The target is a MarR family DNA-binding transcriptional regulator from Bacteroidota.

Target sequence: MKSNEFTIDYHLRSTWLAVQKMFNEQAAQFNSTMVMGFTLLSIDPKSGTPSTSLGPKMGIEPTSLSRTLKNLEERGLIARKPNPEDGRSVLIILTDEGLKMRDVSKQVVLKFNEAINEKITAEEMSIFLKVIQKVNSITSDKKLFNKNKEPQF

Starting nanobody, numbered sequentially along the chain: QVQLQESGGGLVQPGGSLRLSCAASGFIFFSYDTSWVRQAPGEGREWVSSIEMPSGSTFYAKSVKGRFTIARDNVKNTLYLLMDSLKSDDTAVYYCAKGHVSSGGEFDSWGQGTQVTVSS

Predicted structure:
Amino acid sequence: MKSNEFTIDYHLRSTWLAVQKMFNEQAAQFNSTMVMGFTLLSIDPKSGTPSTSLGPKMGIEPTSLSRTLKNLEERGLIARKPNPEDGRSVLIILTDEGLKMRDVSKQVVLKFNEAINEKITAEEMSIFLKVIQKVNSITSDKKLFNKNKEPQF
Amino acid sequence: QVQLQESGGGLVQPGGSLRLSCAASGFIFFSYDTSWVRQAPGEGREWVSSIEMPSGSTFYAKSVKGRFTIARDNVKNTLYLLMDSLKSDDTAVYYCAKGHVSSGGEFDSWGQGTQVTVSS
């Protein structure tokens, strides 16, 4: 019997879905989404960011990123420029409106994290981060679901 | 209360390397932008590098880009500055600060600083 009657994966999923819902509700007031906001925050506001760097930086698939970037471009929040350092990638640049929306997105995230800081001590957060890092290590362990061959009959 | 304590400074020859550390306490470290700022003798403070939250994006002054690397360990609540290819112009007191060089922004809190001296 688990102390809270649920497994760690249930708790992680449940909490992430609540955070995602909260951010999307805030973003909707600006005709935006959580993913669009996080994408804007991942772009260097002065020099831009190569498109090939954004997917890995955000941990999302190339097709999902491509769709998001197209939406941002259609809304006038980003522009694409040739990358003088790598001809296979484009440089994603924030427009003036993109910079404004990036700042809005940053303030939403900071407000949430300030509320977290008011309720959760630095010690509690440190322990939480250690636990999450261990969970991440377990998910990366290729041996977790591998078994030795059993003798054949 | 917010505390920032720098270490790792010292005397080094031109072309050498140093790693600065800043131990942070009294706030949830990863929730805030953090920066390195330096002050040479007789000069004002010069922004060196920042990590912007929540994305963890890193930013560098042109004078140090390609030579310095900023990093964070959110579990240890420590900010780092790896300084390579040091020049005499890098001689300064290096401060760890809570905040970023954003428009209208002031840094909320400062460490006491650590001296870096680059001389032949």

All structures and binding effects described here are computed predictions, and none has been measured.

## Design 1: Asp33 to Ile

Asp33, in the binder's CDR1, forms a salt bridge with target Lys106. Replacing it with isoleucine is predicted to be very harmful, and the starting design remains the running best. The variant cannot be placed reliably on the target, probably because a branched hydrocarbon offers the lysine no countercharge.

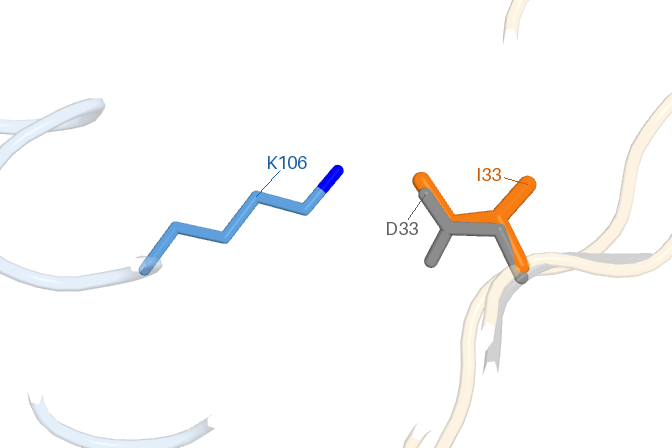
Asp33 to Ile beside target Lys106, overlaid on the earlier pose, with the old side chain gray, the new one orange and the target residue blue. These views use one predicted model apiece and draw its polar contacts as dashes; only those that persist from model to model count as bonds in the text.

## Design 2: Ser31 to Glu

Ser31, also in CDR1, hydrogen bonds to target Asn117. Glutamate here is predicted to be harmful and is not kept. No dependable binding arrangement emerges, but a plausible cause is the negative charge introduced near target Glu114.

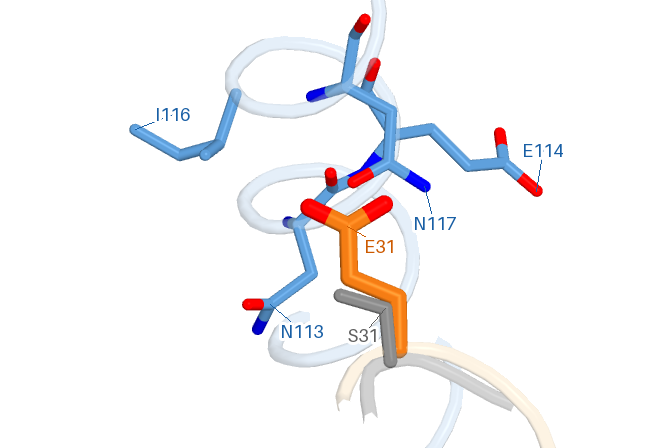
Ser31 to Glu, overlaid on the earlier pose, with target Asn113, Glu114 and Asn117.

## Design 3: Ile28 to Val

The binder's Ile28, in CDR1, rests against target Asn117 and Met125. Trimming it to valine is predicted to be harmless, though no improvement, so isoleucine stays. Valine reaches the same residues, which suggests that a slightly smaller branched side chain can do the same job.

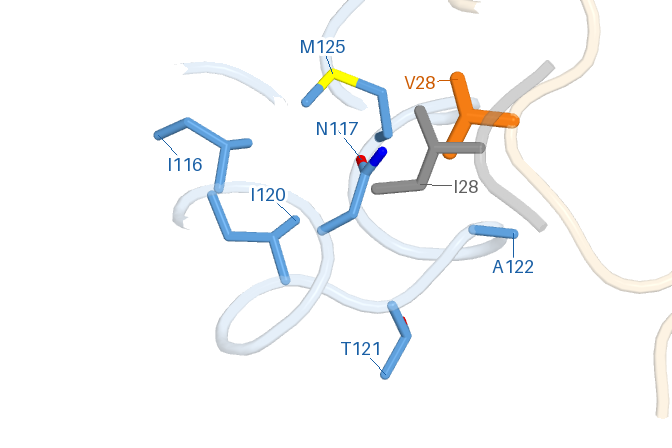
Ile28 to Val among target Asn117, Ile120, Ala122 and Met125.

## Design 4: Asp33 to Ser

This substitution puts a small polar residue in place of the aspartate that pairs with target Lys106. It is predicted to be harmful, and Asp33 is retained. The modelled complex is too uncertain to read contacts from. Serine costs less than isoleucine, perhaps because it is smaller and polar, but both results point to a need for the negative charge.

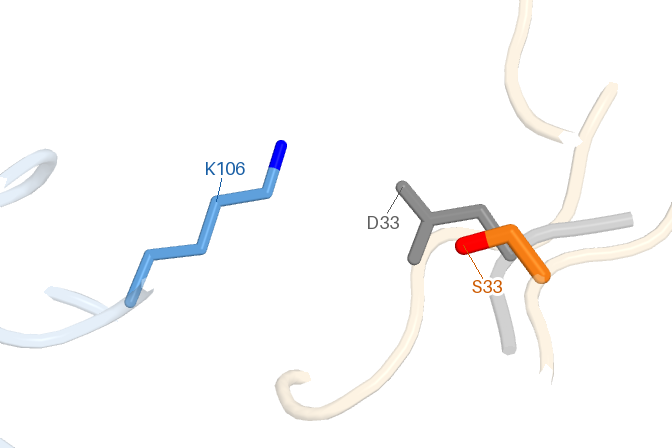
Asp33 to Ser next to target Lys106.

## Design 5: Pro54 to Phe

In CDR2, Pro54 lies against target Leu41 and Val109. Phenylalanine in its place is predicted to be helpful, and this design becomes the running best. The ring keeps those contacts and adds target Phe38. Nearby, binder Met53 now meets target Leu110, and binder Ser57 hydrogen bonds to target Asp44. The aromatic side chain probably fills this hydrophobic patch on the target's helices better than proline does.

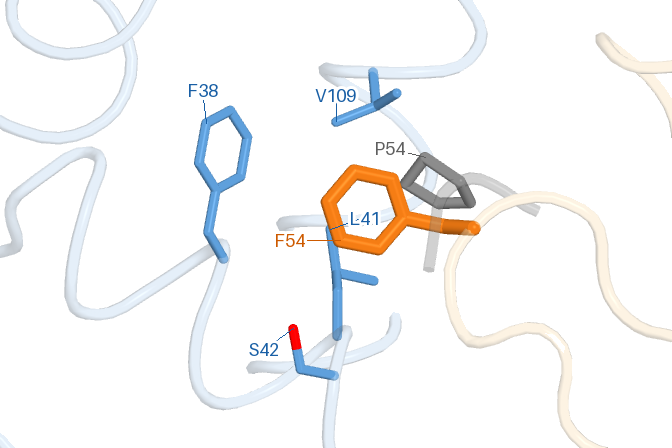
Pro54 to Phe with target Phe38, Leu41, Ser42 and Val109.

## Design 6: Glu52 to Arg

Glu52, in CDR2, makes salt bridges to target Arg102 and Lys106 and also lies along the lysine. Reversing its charge with arginine is predicted to be strongly harmful, so glutamate stays. There is no trustworthy pose for the variant. Most likely, attraction to this basic patch has turned into repulsion.

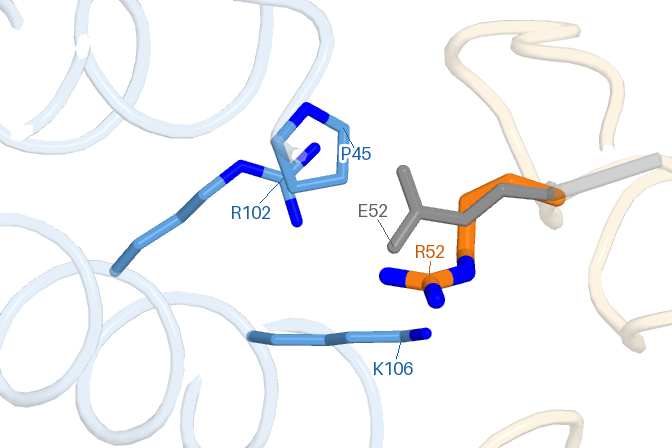
Glu52 to Arg, superposed on the earlier pose, with target Pro45, Arg102 and Lys106.

## Design 7: Ser55 to Asn

Ser55 of CDR2 uses its backbone to hydrogen bond with target Lys57. The change to asparagine is predicted to be harmless, leaving the running best as it is. Asn55 bonds to target Ser42 instead, binder Met53 picks up target Asn113, and binder Ser57 loses its bond to target Asp44. The gains and losses appear to cancel.

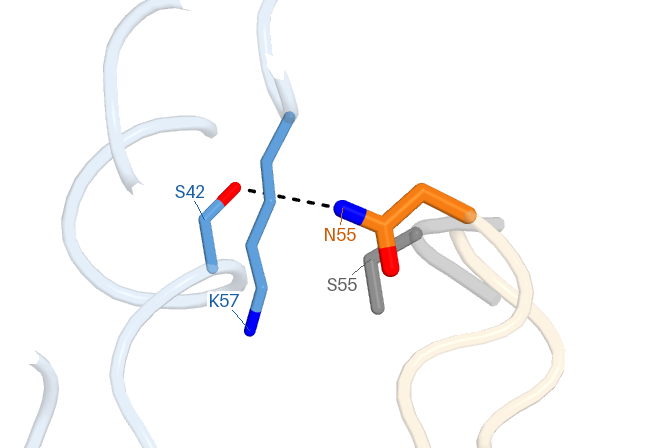
Ser55 to Asn near target Ser42 and Lys57, with the old binder overlaid on the new pose.

## Design 8: Met53 to Glu

Here glutamate replaces the CDR2 methionine that touches target Leu110. The substitution is predicted to be harmless but brings no gain, and it is not carried forward. Glu53 makes no lasting contact with the target, so the methionine's packing seems to contribute little.

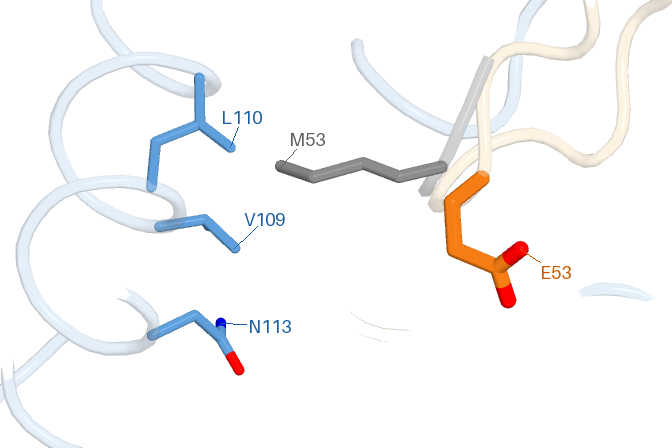
Met53 to Glu with target Val109, Leu110 and Asn113.

## Design 9: Glu52 to Tyr

Binder Glu52, the partner of target Arg102 and Lys106, now becomes a neutral aromatic residue. This is predicted to be very harmful, and the running best is unchanged. The variant finds no convincing position on the target. Tyrosine cannot form the salt bridges, and its bulk may add to the cost.

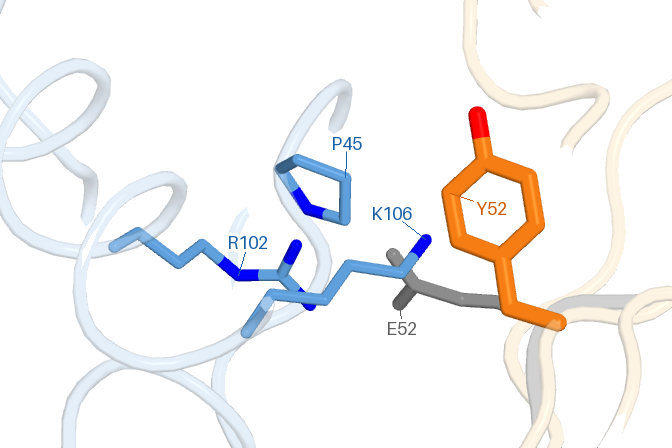
Glu52 to Tyr, overlaid on the earlier pose, with target Pro45, Arg102 and Lys106.

## Design 10: Ser102 to Asp

The binder's Ser102 sits in CDR3 and has no persistent contact with the target. Aspartate there is predicted to be helpful, and it joins Phe54 in the running best. Asp102 has no stable partner either, although binder Met53 gains a contact with target Lys106. The contacts do not really explain the result. Longer-range attraction to target Arg102 and Lys106 is one possibility.

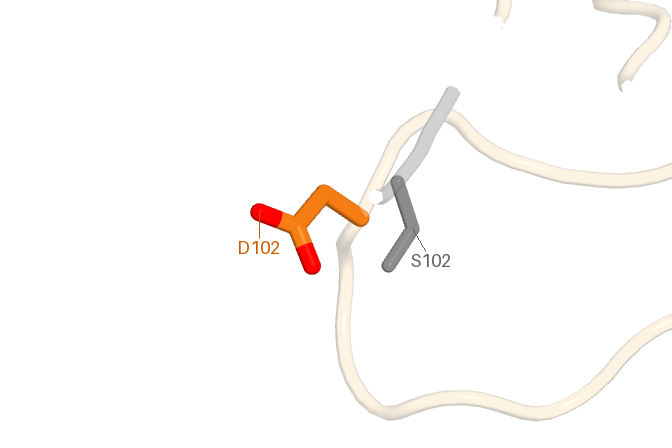
Ser102 to Asp on the binder, with no target residue near enough to be drawn.

## Design 11: Phe59 to Leu

Phe59 of CDR2 leans on Pro45 and Lys46 in a target loop. Exchanging it for leucine is predicted to be harmful, so the ring stays. Leu59 only grazes target Asp44. Elsewhere, binder Ile28, Ser31 and Met53 lose contacts, while Phe54 gains target Leu110 and Asp102 pairs with target Lys106. Leucine probably lacks the reach and flat surface needed to cover the loop.

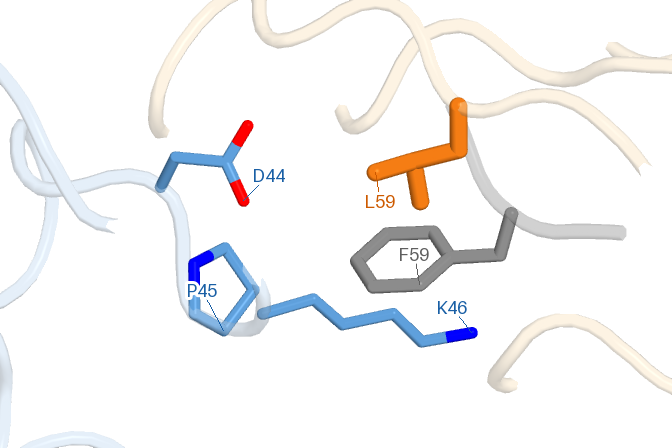
Phe59 to Leu beside target Asp44, Pro45 and Lys46.

## Design 12: Ser57 to Glu

In the running best, Ser57 of CDR2 hydrogen bonds to target Asp44. A glutamate at this position is predicted to be harmful and is dropped. Glu57 forms a salt bridge with target Lys57, but its carboxylate also comes close to that of Asp44. The repulsion and the lost hydrogen bond apparently outweigh the new ion pair.

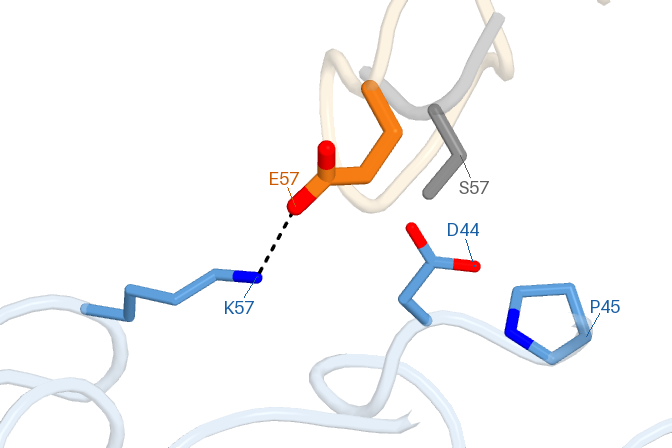
Ser57 to Glu with target Asp44, Pro45 and Lys57.

## Design 13: Glu52 to Gln

Glutamine keeps the shape of binder Glu52 while removing the charge that pairs with target Arg102 and Lys106. The substitution is predicted to be severely harmful and is not kept. Gln52 hydrogen bonds to Arg102, but the salt bridges are gone. Binder Ser31, Met53 and Ser57 also lose contacts, although Phe59 gains target Asp44. Since size hardly changes, this is the clearest sign that the charge itself matters.

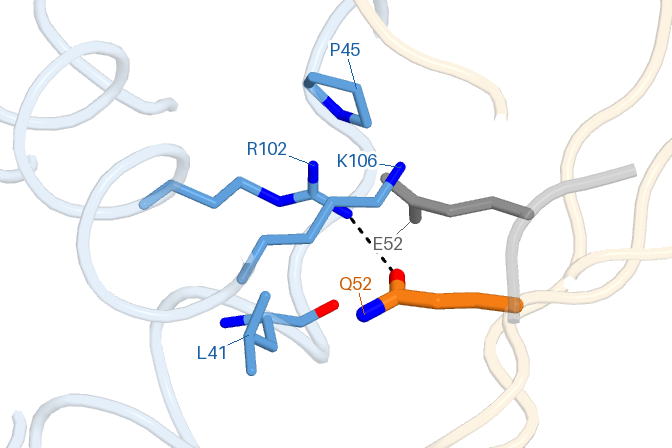
Glu52 to Gln among target Leu41, Pro45, Arg102 and Lys106.

## Design 14: Met53 to Ile

Binder Met53 now lies against target Lys106 and Leu110. Isoleucine is predicted to be harmless here, with no advantage, and methionine stays. Ile53 has no consistent target contact, while neighbouring Phe54 takes up Leu110. As with glutamate, the result suggests that the methionine's contacts are dispensable.

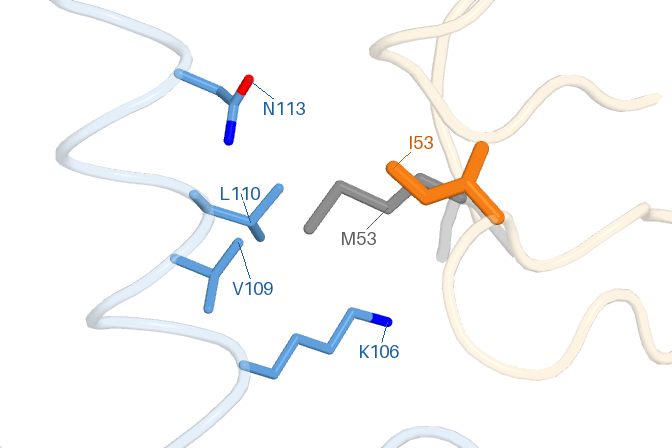
Met53 to Ile with target Lys106, Val109, Leu110 and Asn113.

## Design 15: Tyr32 to His

Tyr32, in CDR1, hydrogen bonds to target Glu114 and sits against Asn117. Substituting histidine is predicted to be harmful, so tyrosine is retained. His32 only brushes target Asn117, and the backbone of binder Ile28 loses its hydrogen bond to that residue. The smaller ring probably cannot span the gap to the helix, leaving CDR1 less well seated.

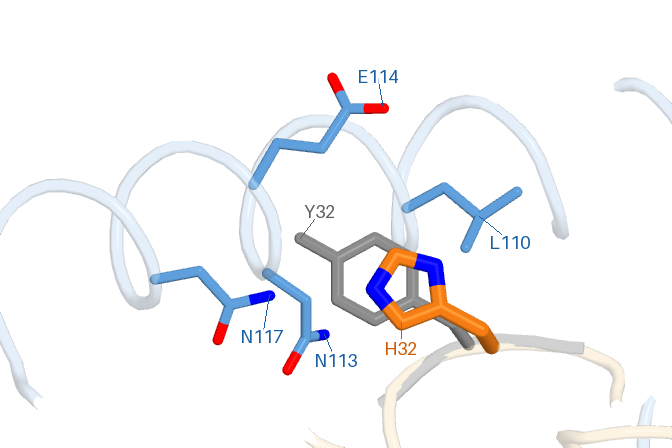
Tyr32 to His with target Leu110, Asn113, Glu114 and Asn117.

## Design 16: Glu52 to Asn

A shorter, neutral amide replaces the binder glutamate that bridges target Arg102 and Lys106. The change is predicted to be very harmful, and Glu52 remains. Asn52 hydrogen bonds to the backbone of target Leu41. Binder Ser57 loses target Asp44, and binder Phe59 trades target Lys46 for Asp44. The binder's Asp102 now forms salt bridges with target Arg102 and Lys106, yet it seems unable to stand in for the charge at position 52.

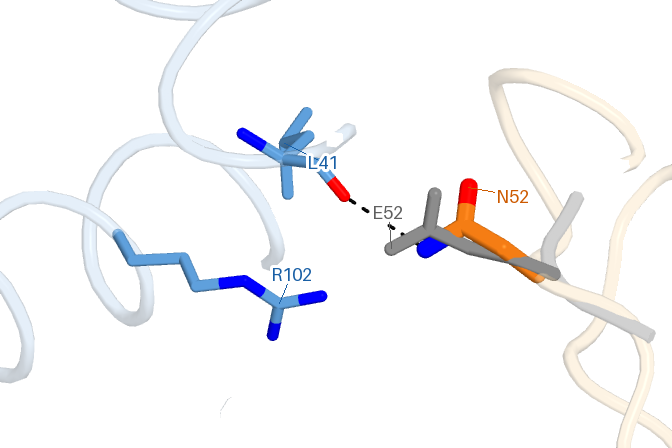
Glu52 to Asn near target Leu41 and Arg102, with the old binder superposed on the new pose.

## Design 17: Ser31 to Ile

In the running best, binder Ser31 touches target Asn113 and hydrogen bonds to it through its own backbone. Isoleucine is predicted to be helpful, making this design the running best. Ile31 lies across target Asn113 and Asn117. A larger, uncharged side chain probably covers more of the helix face without the repulsion that glutamate may have brought.

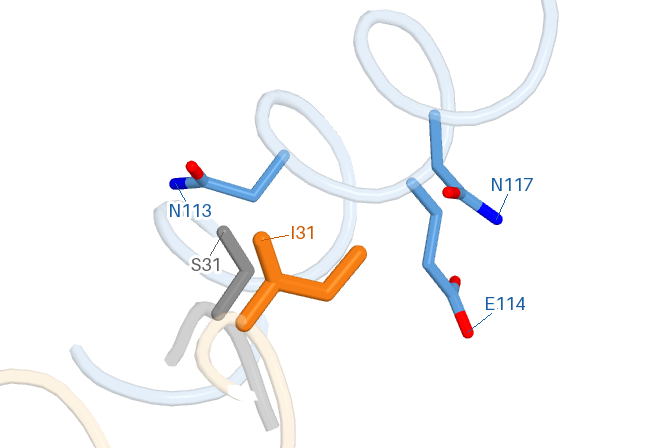
Ser31 to Ile with target Asn113, Glu114 and Asn117.

## The overall best design

Design 17 is the best overall, combining Ser31 to Ile, Pro54 to Phe and Ser102 to Asp. It is predicted to be far better than the starting nanobody, with moderate confidence in the modelled interface.

Final sequence: QVQLQESGGGLVQPGGSLRLSCAASGFIFFIYDTSWVRQAPGEGREWVSSIEMFSGSTFYAKSVKGRFTIARDNVKNTLYLLMDSLKSDDTAVYYCAKGHVDSGGEFDSWGQGTQVTVSS

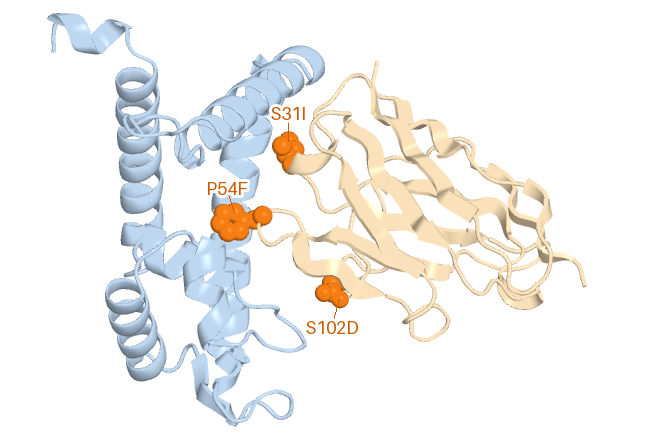
The whole final complex, with the target pale blue, the binder pale orange and the side chains that differ from the start as orange spheres.

## What this target wants from a binder

Above all, the predictions favor acidic side chains facing the target's basic patch: binder Glu52 against Arg102 and Lys106, and binder Asp33 against Lys106. Every replacement tried at either position is predicted to be harmful, even glutamine at 52. Aspartate at binder position 102 is also favored, for less certain reasons.

Around these charges, the predictions favor broad packing surfaces. Phenylalanine at binder position 54 suits target Phe38, Leu41 and Val109, and another at 59 suits target Pro45 and Lys46. In CDR1, Ile31 and Tyr32 cover the target helix from Leu110 to Asn117, while either isoleucine or valine serves at 28. Binder Phe30 and framework Val75 contact the target between Met125 and Lys130, but their importance is untested. Binder positions 53 and 55 tolerate the substitutions tried.

The predictions argue against shrinking the aromatic residues at binder positions 32 and 59. They also disfavor glutamate at binder positions 31 and 57, where it would lie near the target's own acids, Glu114 and Asp44.